# Side-chain swaps in a nanobody against a PilZ domain protein

A surface that mixes aromatic and aliphatic side chains with charged ones poses a double problem: a binder has to cover the greasy parts without stripping water from charges it cannot pair. Such a surface, formed largely by strands, was the site on this target, a PilZ domain-containing protein from unclassified Acidobacteriota.

Target sequence: MVPGKTTSRPATSPSRRLTSRVPTPGDVWVYWRCHGREDVSRVRDMSMGGLFIETSEPKDEGVRARLDFLVQEGQIRADAEVRHASSGIGLGLKFTALSEQDRPKLAALLTRLRAARNSH

Starting nanobody (VHH): QVQLVESGGGLVQAGGSLRLSCAASGRTDGIVLMGWFRQAPGKERESVAAITLREGTTHYADSVKGRFTISRDNSKNTVYLQMNSLKPEDTAVYYCAALGLPYTPGPGYFGYWGQGTQVTVSS

Here is the predicted structure of the unmutated complex.
């Protein structure tokens, strides 16, 4: 029986720590692949739902890409789709797939980045 | 497995230049990305520069653009970081990293890291 339900169903987080974008000024790079082409970009900001990558590479909205992050939390792999292209600036991507194994690593990364910026 | 060996670190005066090298050995035919990260005392490790090995596309952190240049040799799994106009804030341990292919169950690349080389910029 495939468990299609996860405990991550609760959509209402008491805080915005994981659902809002956190800036990543130079701390995160992503390797991305699209139709046999590959490139690396800095991540400008990210959340559990998506990211903005800095690139001059033009990509149309709806284009799919595979992402690999090089971060201290471990290897994080994701599929994404271009939702916004700002010519000469970058691409807004929405995650379309992220394994249950890698989701906690993404959450840990976001927690670290938010803590580093917010001195609470 | 892949081994990364950095070299070229050292002590240099502000305004000076230094060239770091990173040589990859072992099963290098699957490496698709190489790059440099750095970690200053008391700070998180940060990205500095990266280069894709098929297309040679380069990327830089804002803090080093115009001063640092990443390059590779034509036929080797060796990358260089030419660091010009060095400032005291460039003082850090510089790490080489690579993203390479071995196929595993599930798609993805594996990350490899070197041991680091110290760069110290004095005023």
């Amino acid at each position: 029986m495939v468990p299609g339900k996860t405990t991550s169903r609760p959509a209402t987080s008491p805080s915005r720590r994981l659902t809002s974008r956190v800036p990543t000024p130079g701390d995160v790079w992503v390797y991305w692949r699209c139709h046999g082409r590959e490139d690396v970009s800095r991540v400008r900001d990210m959340s559990m739902g998506g990211l903005f990558i800095e690139t001059s590479e033009p990509k149309d909205e709806g284009v799919r890409a595979r992402l690999d992050f090089l971060v201290q939390e471990g290897q994080i792999r994701a599929d994404a789709e271009v939702r916004h292209a700002s010519s000469g600036i970058g691409l807004g991507l929405k995650f379309t797939a992220l394994s249950e194994q890698d989701r906690p690593k993404l959450a840990a990364l976001l927690t670290r980045l938010r803590a580093a910026r917010n001195s609470h | 497995q892949v081994q990364l060996v950095e070299s070229g670190g050292g002590l240099v005066q502000a305004g000076g230049s230094l060239r770091l090298s990173c040589a990859a050995s072992g099963r290098t035919d699957g490496i698709v990305l190489m790059g440099w990260f750095r970690q200053a005392p008391g700070k998180e490790r940060e990205s500095v520069a990266a280069i894709t090995l098929r297309e040679g596309t380069t990327h830089y952190a804002d803090s080093v653009k115009g001063r640092f240049t990443i390059s590779r040799d034509n036929s080797k799994n060796t990358v260089y970081l030419q660091m010009n106009s060095l400032k005291p804030e460039d003082t850090a341990v510089y790490y080489c990293a690579a993203l390479g292919l071995p196929y595993t169950p599930g798609p993805g690349y594996f990350g490899y890291w070197g041991q680091g080389t110290q760069v110290t910029v004095s005023s």

All structures and binding changes here were computed, and none was measured at the bench. Residues are numbered sequentially along each chain, without an antibody numbering scheme. Each variant was compared with the template, the best design up to that point.

## Y103W and F110T

Both swaps lay in the binder's CDR3, where Y103 had no stable target contact and F110 only grazed target Q75. Introducing the pair increased predicted affinity, and the variant became the template.

W103 likewise found no stable partner, and T110 still grazed Q75. The contacts did not explain the gain, and this comparison could not separate the two swaps.

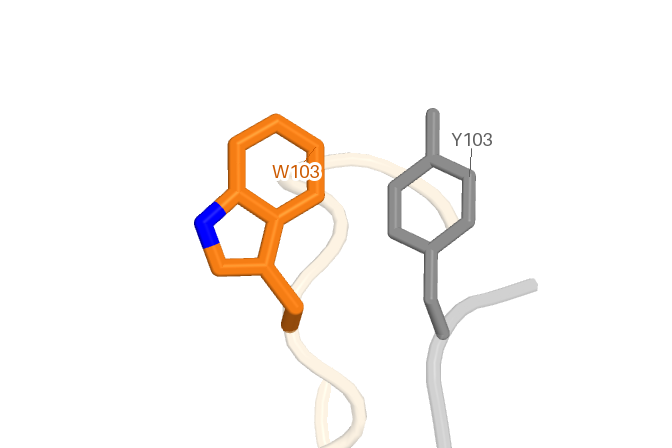
Y103W, with the old binder laid onto the new pose, the old side chain gray and the new one orange; target residues, blue in the close-ups, are too distant to appear here. Only one of the repeated predictions is pictured each time, with dashes for its possible hydrogen bonds; the text follows the consensus of the predictions, so the two can differ.

## T57N

T57, in CDR2, lightly touched target D39. For predicted binding, T57N was neutral, so the template kept threonine.

N57 hydrogen-bonded to D39, and the backbone of binder R54 gained a hydrogen bond to target E38. Polar groups give up bonds to water when they pair, which may have offset the benefit.

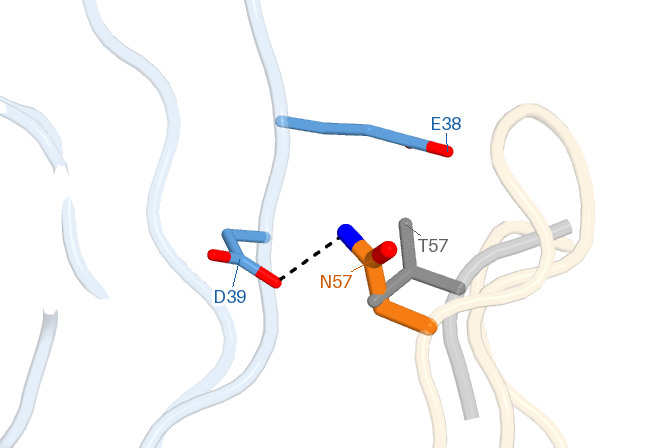
T57N beside target E38 and D39.

## Y109M

Y109, in CDR3, rested against target Y31 and R33, while its backbone hydrogen-bonded to target Q75. The computed verdict on Y109M was detrimental.

Methionine only brushed target Q75 and R77. Binder G108 gained a backbone hydrogen bond to target Q101, but the bonds from binder S47 to target D27 and binder G111 to target Q75 disappeared. The flexible thioether probably gave up the ring's packing without offering enough in return.

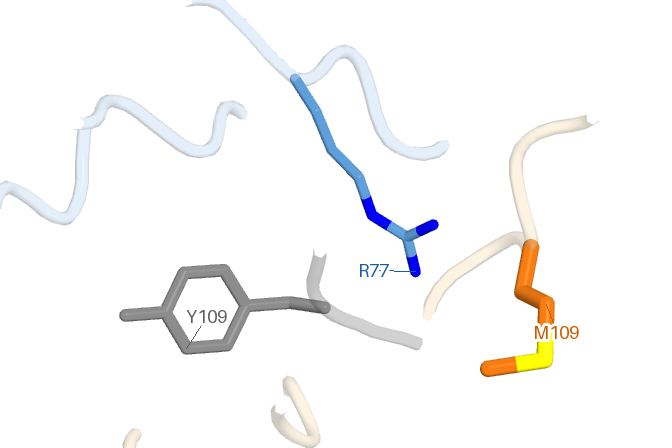
Y109M near target R77, with the old binder laid onto the new pose.

## P105W

P105, in CDR3, had no lasting contact with the target. With a swap to tryptophan, affinity was expected to decrease.

W105 lay against target R77 and S99, and binder W103 reached target R66, but the pose shifted and binder S47 lost its packing against target W29. Proline restricts its backbone, so replacing it with a large ring may have reshaped the loop at the expense of the wider fit.

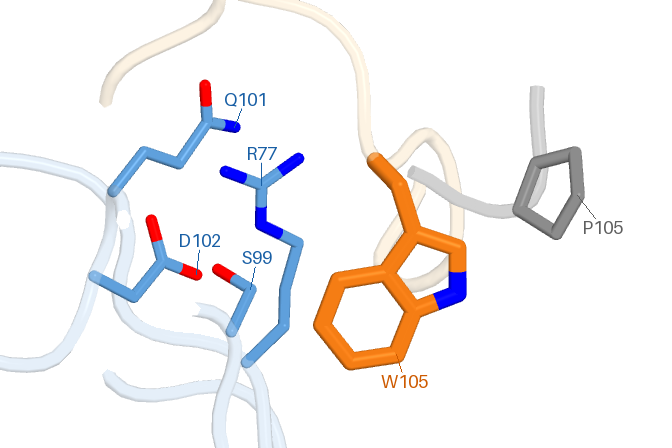
P105W with target R77, S99, Q101 and D102, the old binder overlaid on the new pose.

## P107K and G108L

In CDR3, the backbone of P107 hydrogen-bonded to target R77, which binder G108 just reached. With P107K and G108L in place, modelled binding was weaker than for the template.

Neither new residue held a target contact. Binder E44 stopped packing against target R112, and binder R45 and G111 lost backbone hydrogen bonds to target Q72 and Q75, respectively. Proline followed by glycine often forms a turn, which the paired swaps may have disturbed.

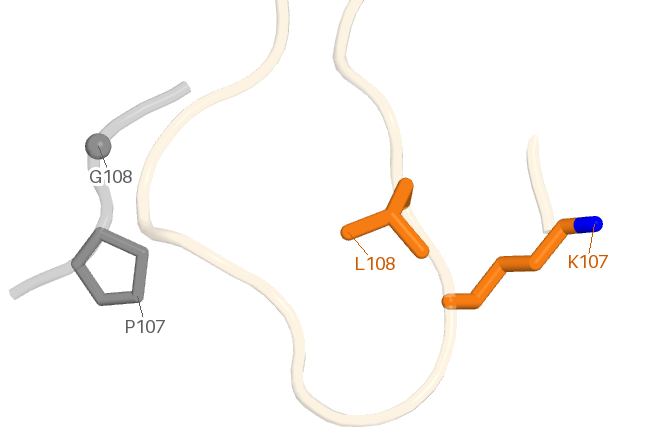
P107K and G108L, with the old binder overlaid on the new pose and no target residue near enough to draw.

## L99Y

L99, in CDR3, nestled among target Y31, D68, L70 and Q75. Introducing L99Y decreased the binder's predicted affinity.

Tyrosine kept L70 and Q75 but lost Y31 and D68. New packing elsewhere, including binder L33 against target L70, did not compensate. Branched leucine probably fitted this partly hydrophobic patch better than a long, flat ring did.

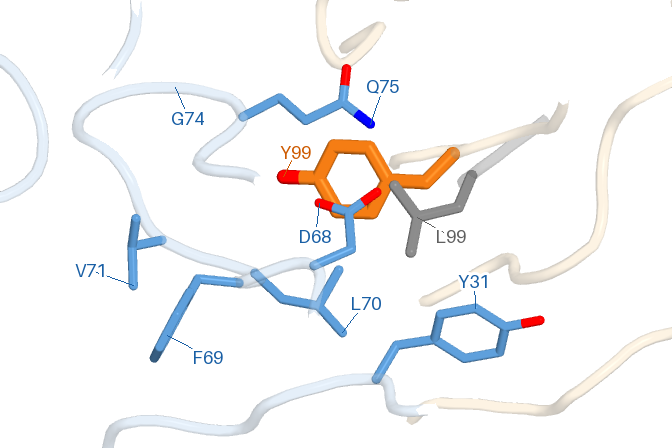
L99Y among target residues including Y31, D68, L70 and Q75.

## Y109D and T110I

Binder Y109 leaned on target Y31 and R33 and bonded through its backbone to target Q75, which binder T110 skimmed. For predicted binding, Y109D with T110I was neutral, and neither swap was kept.

D109 formed a salt bridge with target K105, while I110 had no stable contact. Binder E46 also moved away from the like charge of target D27. Better electrostatics may have balanced the lost aromatic packing, though the share of each swap remained unknown.

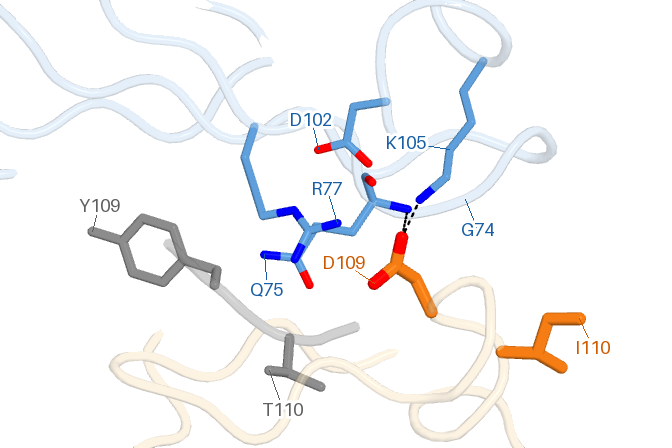
Y109D and T110I with target G74, Q75, R77, D102 and K105, the old binder overlaid on the new pose.

## L33M

L33, in CDR1, sat against target Y31 and V40. The prediction for the L33M variant came out unfavorable.

Methionine retained both partners and added target L70, while binder G111 lost its backbone hydrogen bond to target Q75. The longer chain may have cost more to hold still than its extra reach repaid.

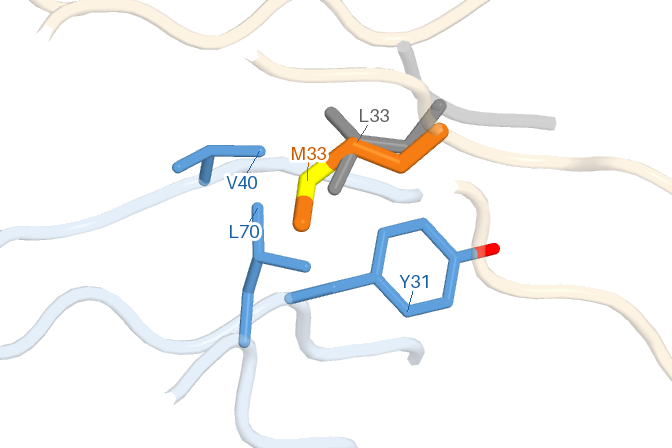
L33M with target Y31, V40 and L70.

## A97P and L101F

In CDR3, A97 made marginal contact with target L70, as did binder L101 with target R33. With A97P and L101F together, affinity was expected to fall.

P97 pressed against L70, F101 had no steady partner, and the pose moved. Binder E44 lost its packing against target R112, and binder R45 its bond to target Q72. Proline lacks an amide hydrogen and might have distorted the base of the loop, but either swap could have been responsible.

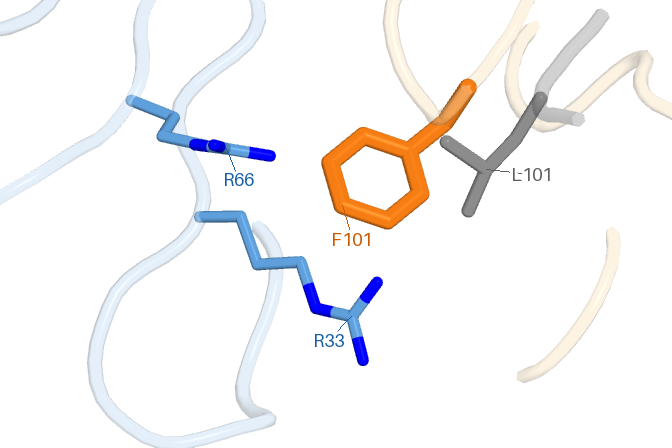
L101F with target R33 and R66.

## T110F

This swap restored the starting phenylalanine at binder position 110, where threonine grazed target Q75. With T110F in place, predicted binding was weaker than for the template.

The loss came despite a backbone hydrogen bond from F110 to Q75 and new packing of binder R54 against target E38, so the contacts did not account for it. The reversal did isolate one of the earlier paired swaps: with W103 present in the binder, threonine was preferred here.

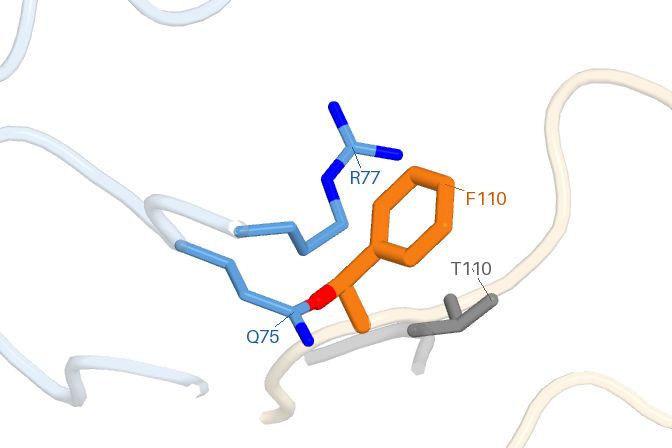
T110F beside target Q75 and R77.

## V32W

V32, in CDR1, packed against target Y31. Introducing V32W lowered the computed affinity.

Tryptophan contacted both Y31 and target E38, and binder W103 and W113 gained packing against target R66 and L70, respectively. Binder S47 lost its bond to target D27. The bulky indole may have crowded this part of the interface even as it added contacts.

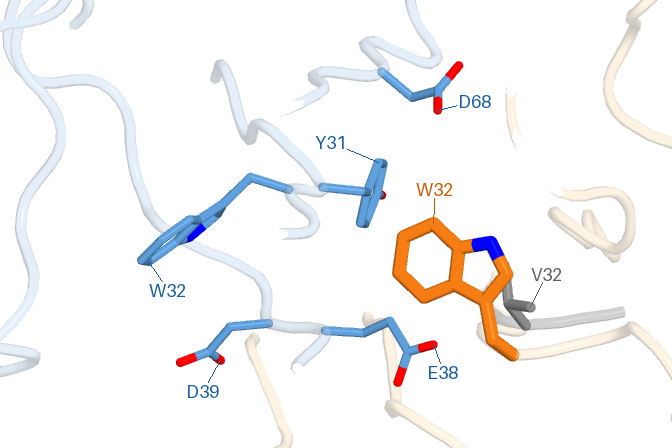
Binder swap V32W with the target's Y31, W32, E38, D39 and D68.

## A98F

A98, near the start of CDR3, scarcely reached target L70. For modelled binding, A98F was detrimental.

Phenylalanine made no more of L70 than alanine had, leaving no explanation in the contacts. The ring may instead have been hard to accommodate within the nanobody.

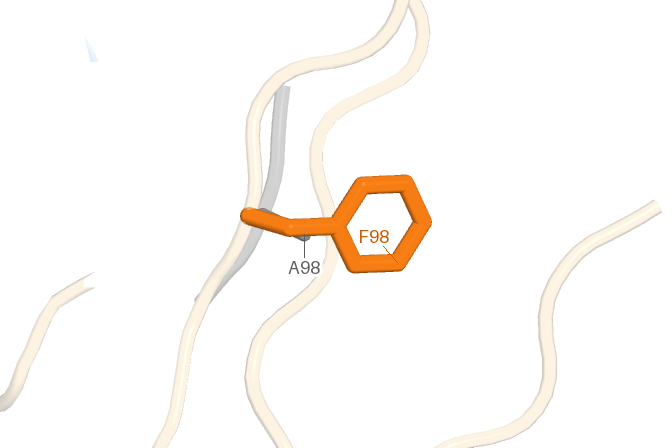
A98F, with no target residue close enough to draw.

## L101Y

Binder L101 made only glancing contact with target R33. The computed verdict on the L101Y variant was detrimental.

Tyrosine came no more firmly into contact with R33. Meanwhile, binder F37 lost its packing against target L70, and binder R45 and G111 lost their backbone bonds to target Q72 and Q75. A ring here may have altered how CDR3 and the framework sat against the target.

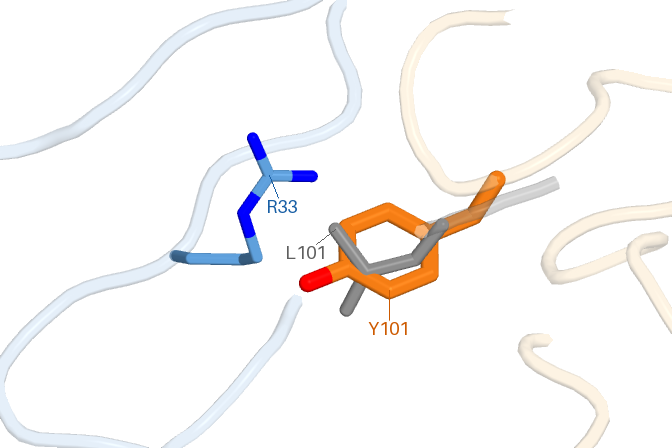
L101Y beside target R33.

## V32G

This swap removed the side chain of binder V32, which had rested on target Y31. With V32G, affinity was expected to increase, and the variant became the template.

Glycine only skimmed target Y31 and E38. Binder W103 gained packing against target R66, and binder E46 left the vicinity of target D27, although binder S47 lost its bond to that residue. Since tryptophan had fared worse than valine, extra room or backbone freedom probably mattered more here than direct packing.

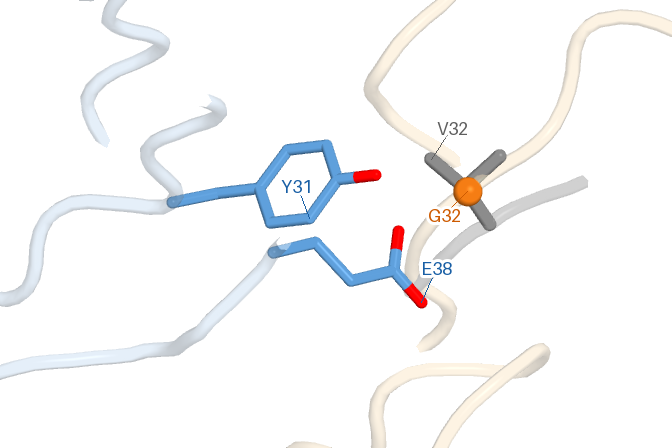
V32G with target Y31 and E38.

## G100A

G100, in CDR3, lay in faint contact with target Y31, R33 and D68. With G100A in place, modelled binding was weaker than for the new template.

Alanine brushed only target Q75, and binder W103 came away from target R66. Even a methyl group may have been too much for this spot, or the loop may have needed a bend that glycine adopts more easily.

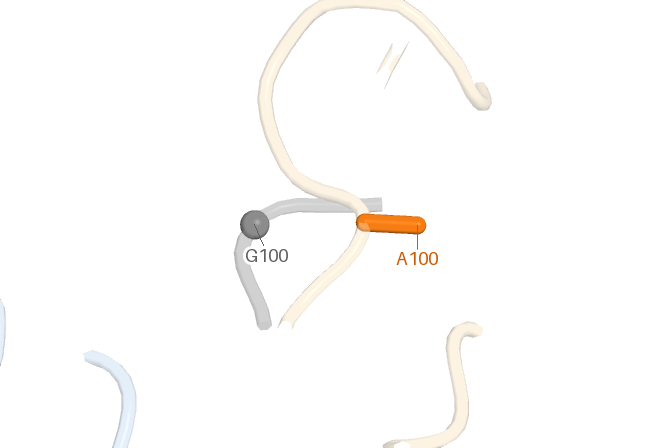
G100A, with the old binder overlaid on the new pose and no target residue within drawing range.

## G32R

Binder G32 sat at the edge of contact with target Y31 and E38. Introducing G32R decreased predicted affinity.

Arginine packed against both and formed a salt bridge with E38, while binder G108 gained a backbone bond to target R77. These attractive contacts did not explain the loss, but the result fitted the other swaps at position 32, where smaller appeared to be better.

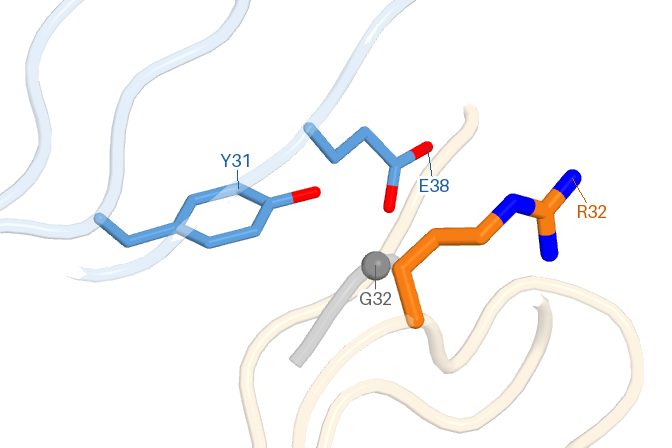
G32R with target Y31 and E38.

## T57N on the G32 template

Binder T57 still only grazed target D39, and the asparagine swap was now made in a template carrying V32G. For predicted binding, T57N was beneficial, and it was carried forward.

N57 packed against D39 and hydrogen-bonded both to it and to the backbone of target E38. Binder E55 also gained hydrogen bonds with E38, while binder W103 lost contact with target R66. Because the same swap had been neutral earlier, G32 may have let CDR2 settle where the amide could join a fuller network.

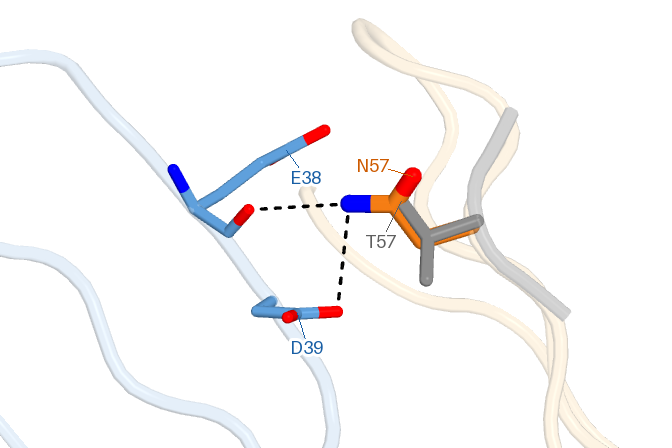
T57N with target E38 and D39.

## G108L

G108, in CDR3, had no persistent target contact in this template. Assessed on its own, G108L was predicted to be detrimental.

Leucine found no partner either. Binder G32 and P102 gained contacts around target Y31, but binder F37 lost target L70, binder T52 lost target Y31, and binder R54 lost its bond to target E38. Glycine probably served the shape of the loop, consistent with the earlier double swap.

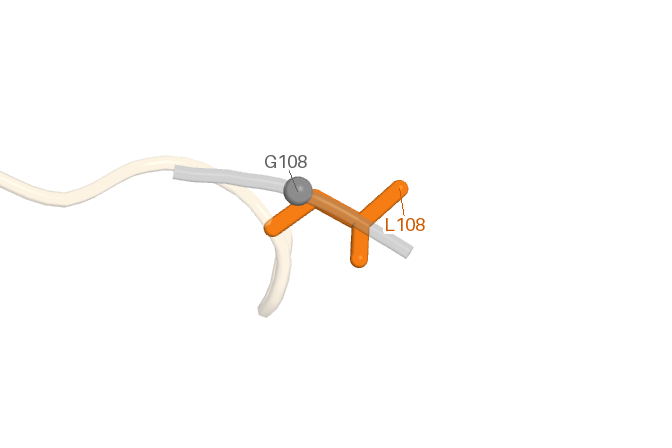
G108L, with the old binder overlaid on the new pose and no target residue near enough to show.

## The design with V32G, T57N, Y103W and F110T

The best design carried these four swaps. Its predicted binding was far better than that of the starting nanobody, and its interface was modelled with confidence.

Final sequence: QVQLVESGGGLVQAGGSLRLSCAASGRTDGIGLMGWFRQAPGKERESVAAITLREGNTHYADSVKGRFTISRDNSKNTVYLQMNSLKPEDTAVYYCAALGLPWTPGPGYTGYWGQGTQVTVSS

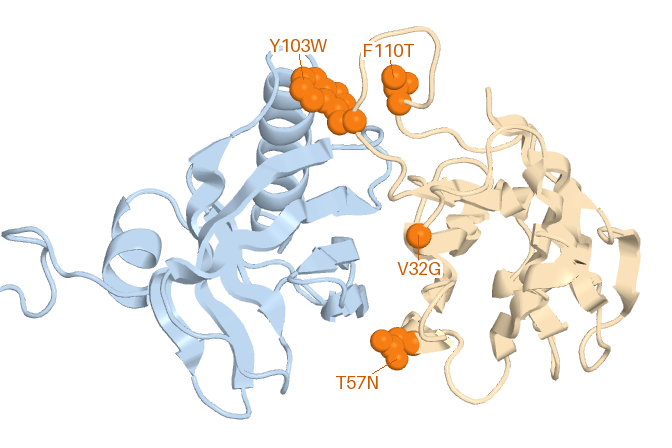
The final complex, with the target pale blue, the binder pale orange and the side chains that differ from the start as orange spheres.

## What this target wants from a binder

The predictions favored compact hydrophobic side chains over the target's nonpolar patch. Binder L33 covered target Y31 and V40, and binder L99 lay among target Y31, D68, L70 and Q75; each outperformed a longer replacement. Around them, in positions never varied, binder S47, A50 and H59 met target W29, and binder F37 met target L70 and V71.

At target E38 and D39, the predictions favored hydrogen-bonding partners in CDR2, with asparagine at binder position 57 helping once position 32 was glycine. Salt bridges joined binder E55 to target R37 and binder E44 to target R112. In CDR3, glycine was preferred at 100 and 108, tyrosine over methionine at 109, and threonine over phenylalanine at 110. Binder W103 ended against target R77, though its own contribution was never isolated.

The predictions disfavored bulk at binder positions 32, 98, 100 and 108, tyrosine at 99 or 101, and the variants that replaced P105 or P107 in CDR3. Several of these added local contacts and still lost, so a new contact was best judged by what happened across the rest of the interface.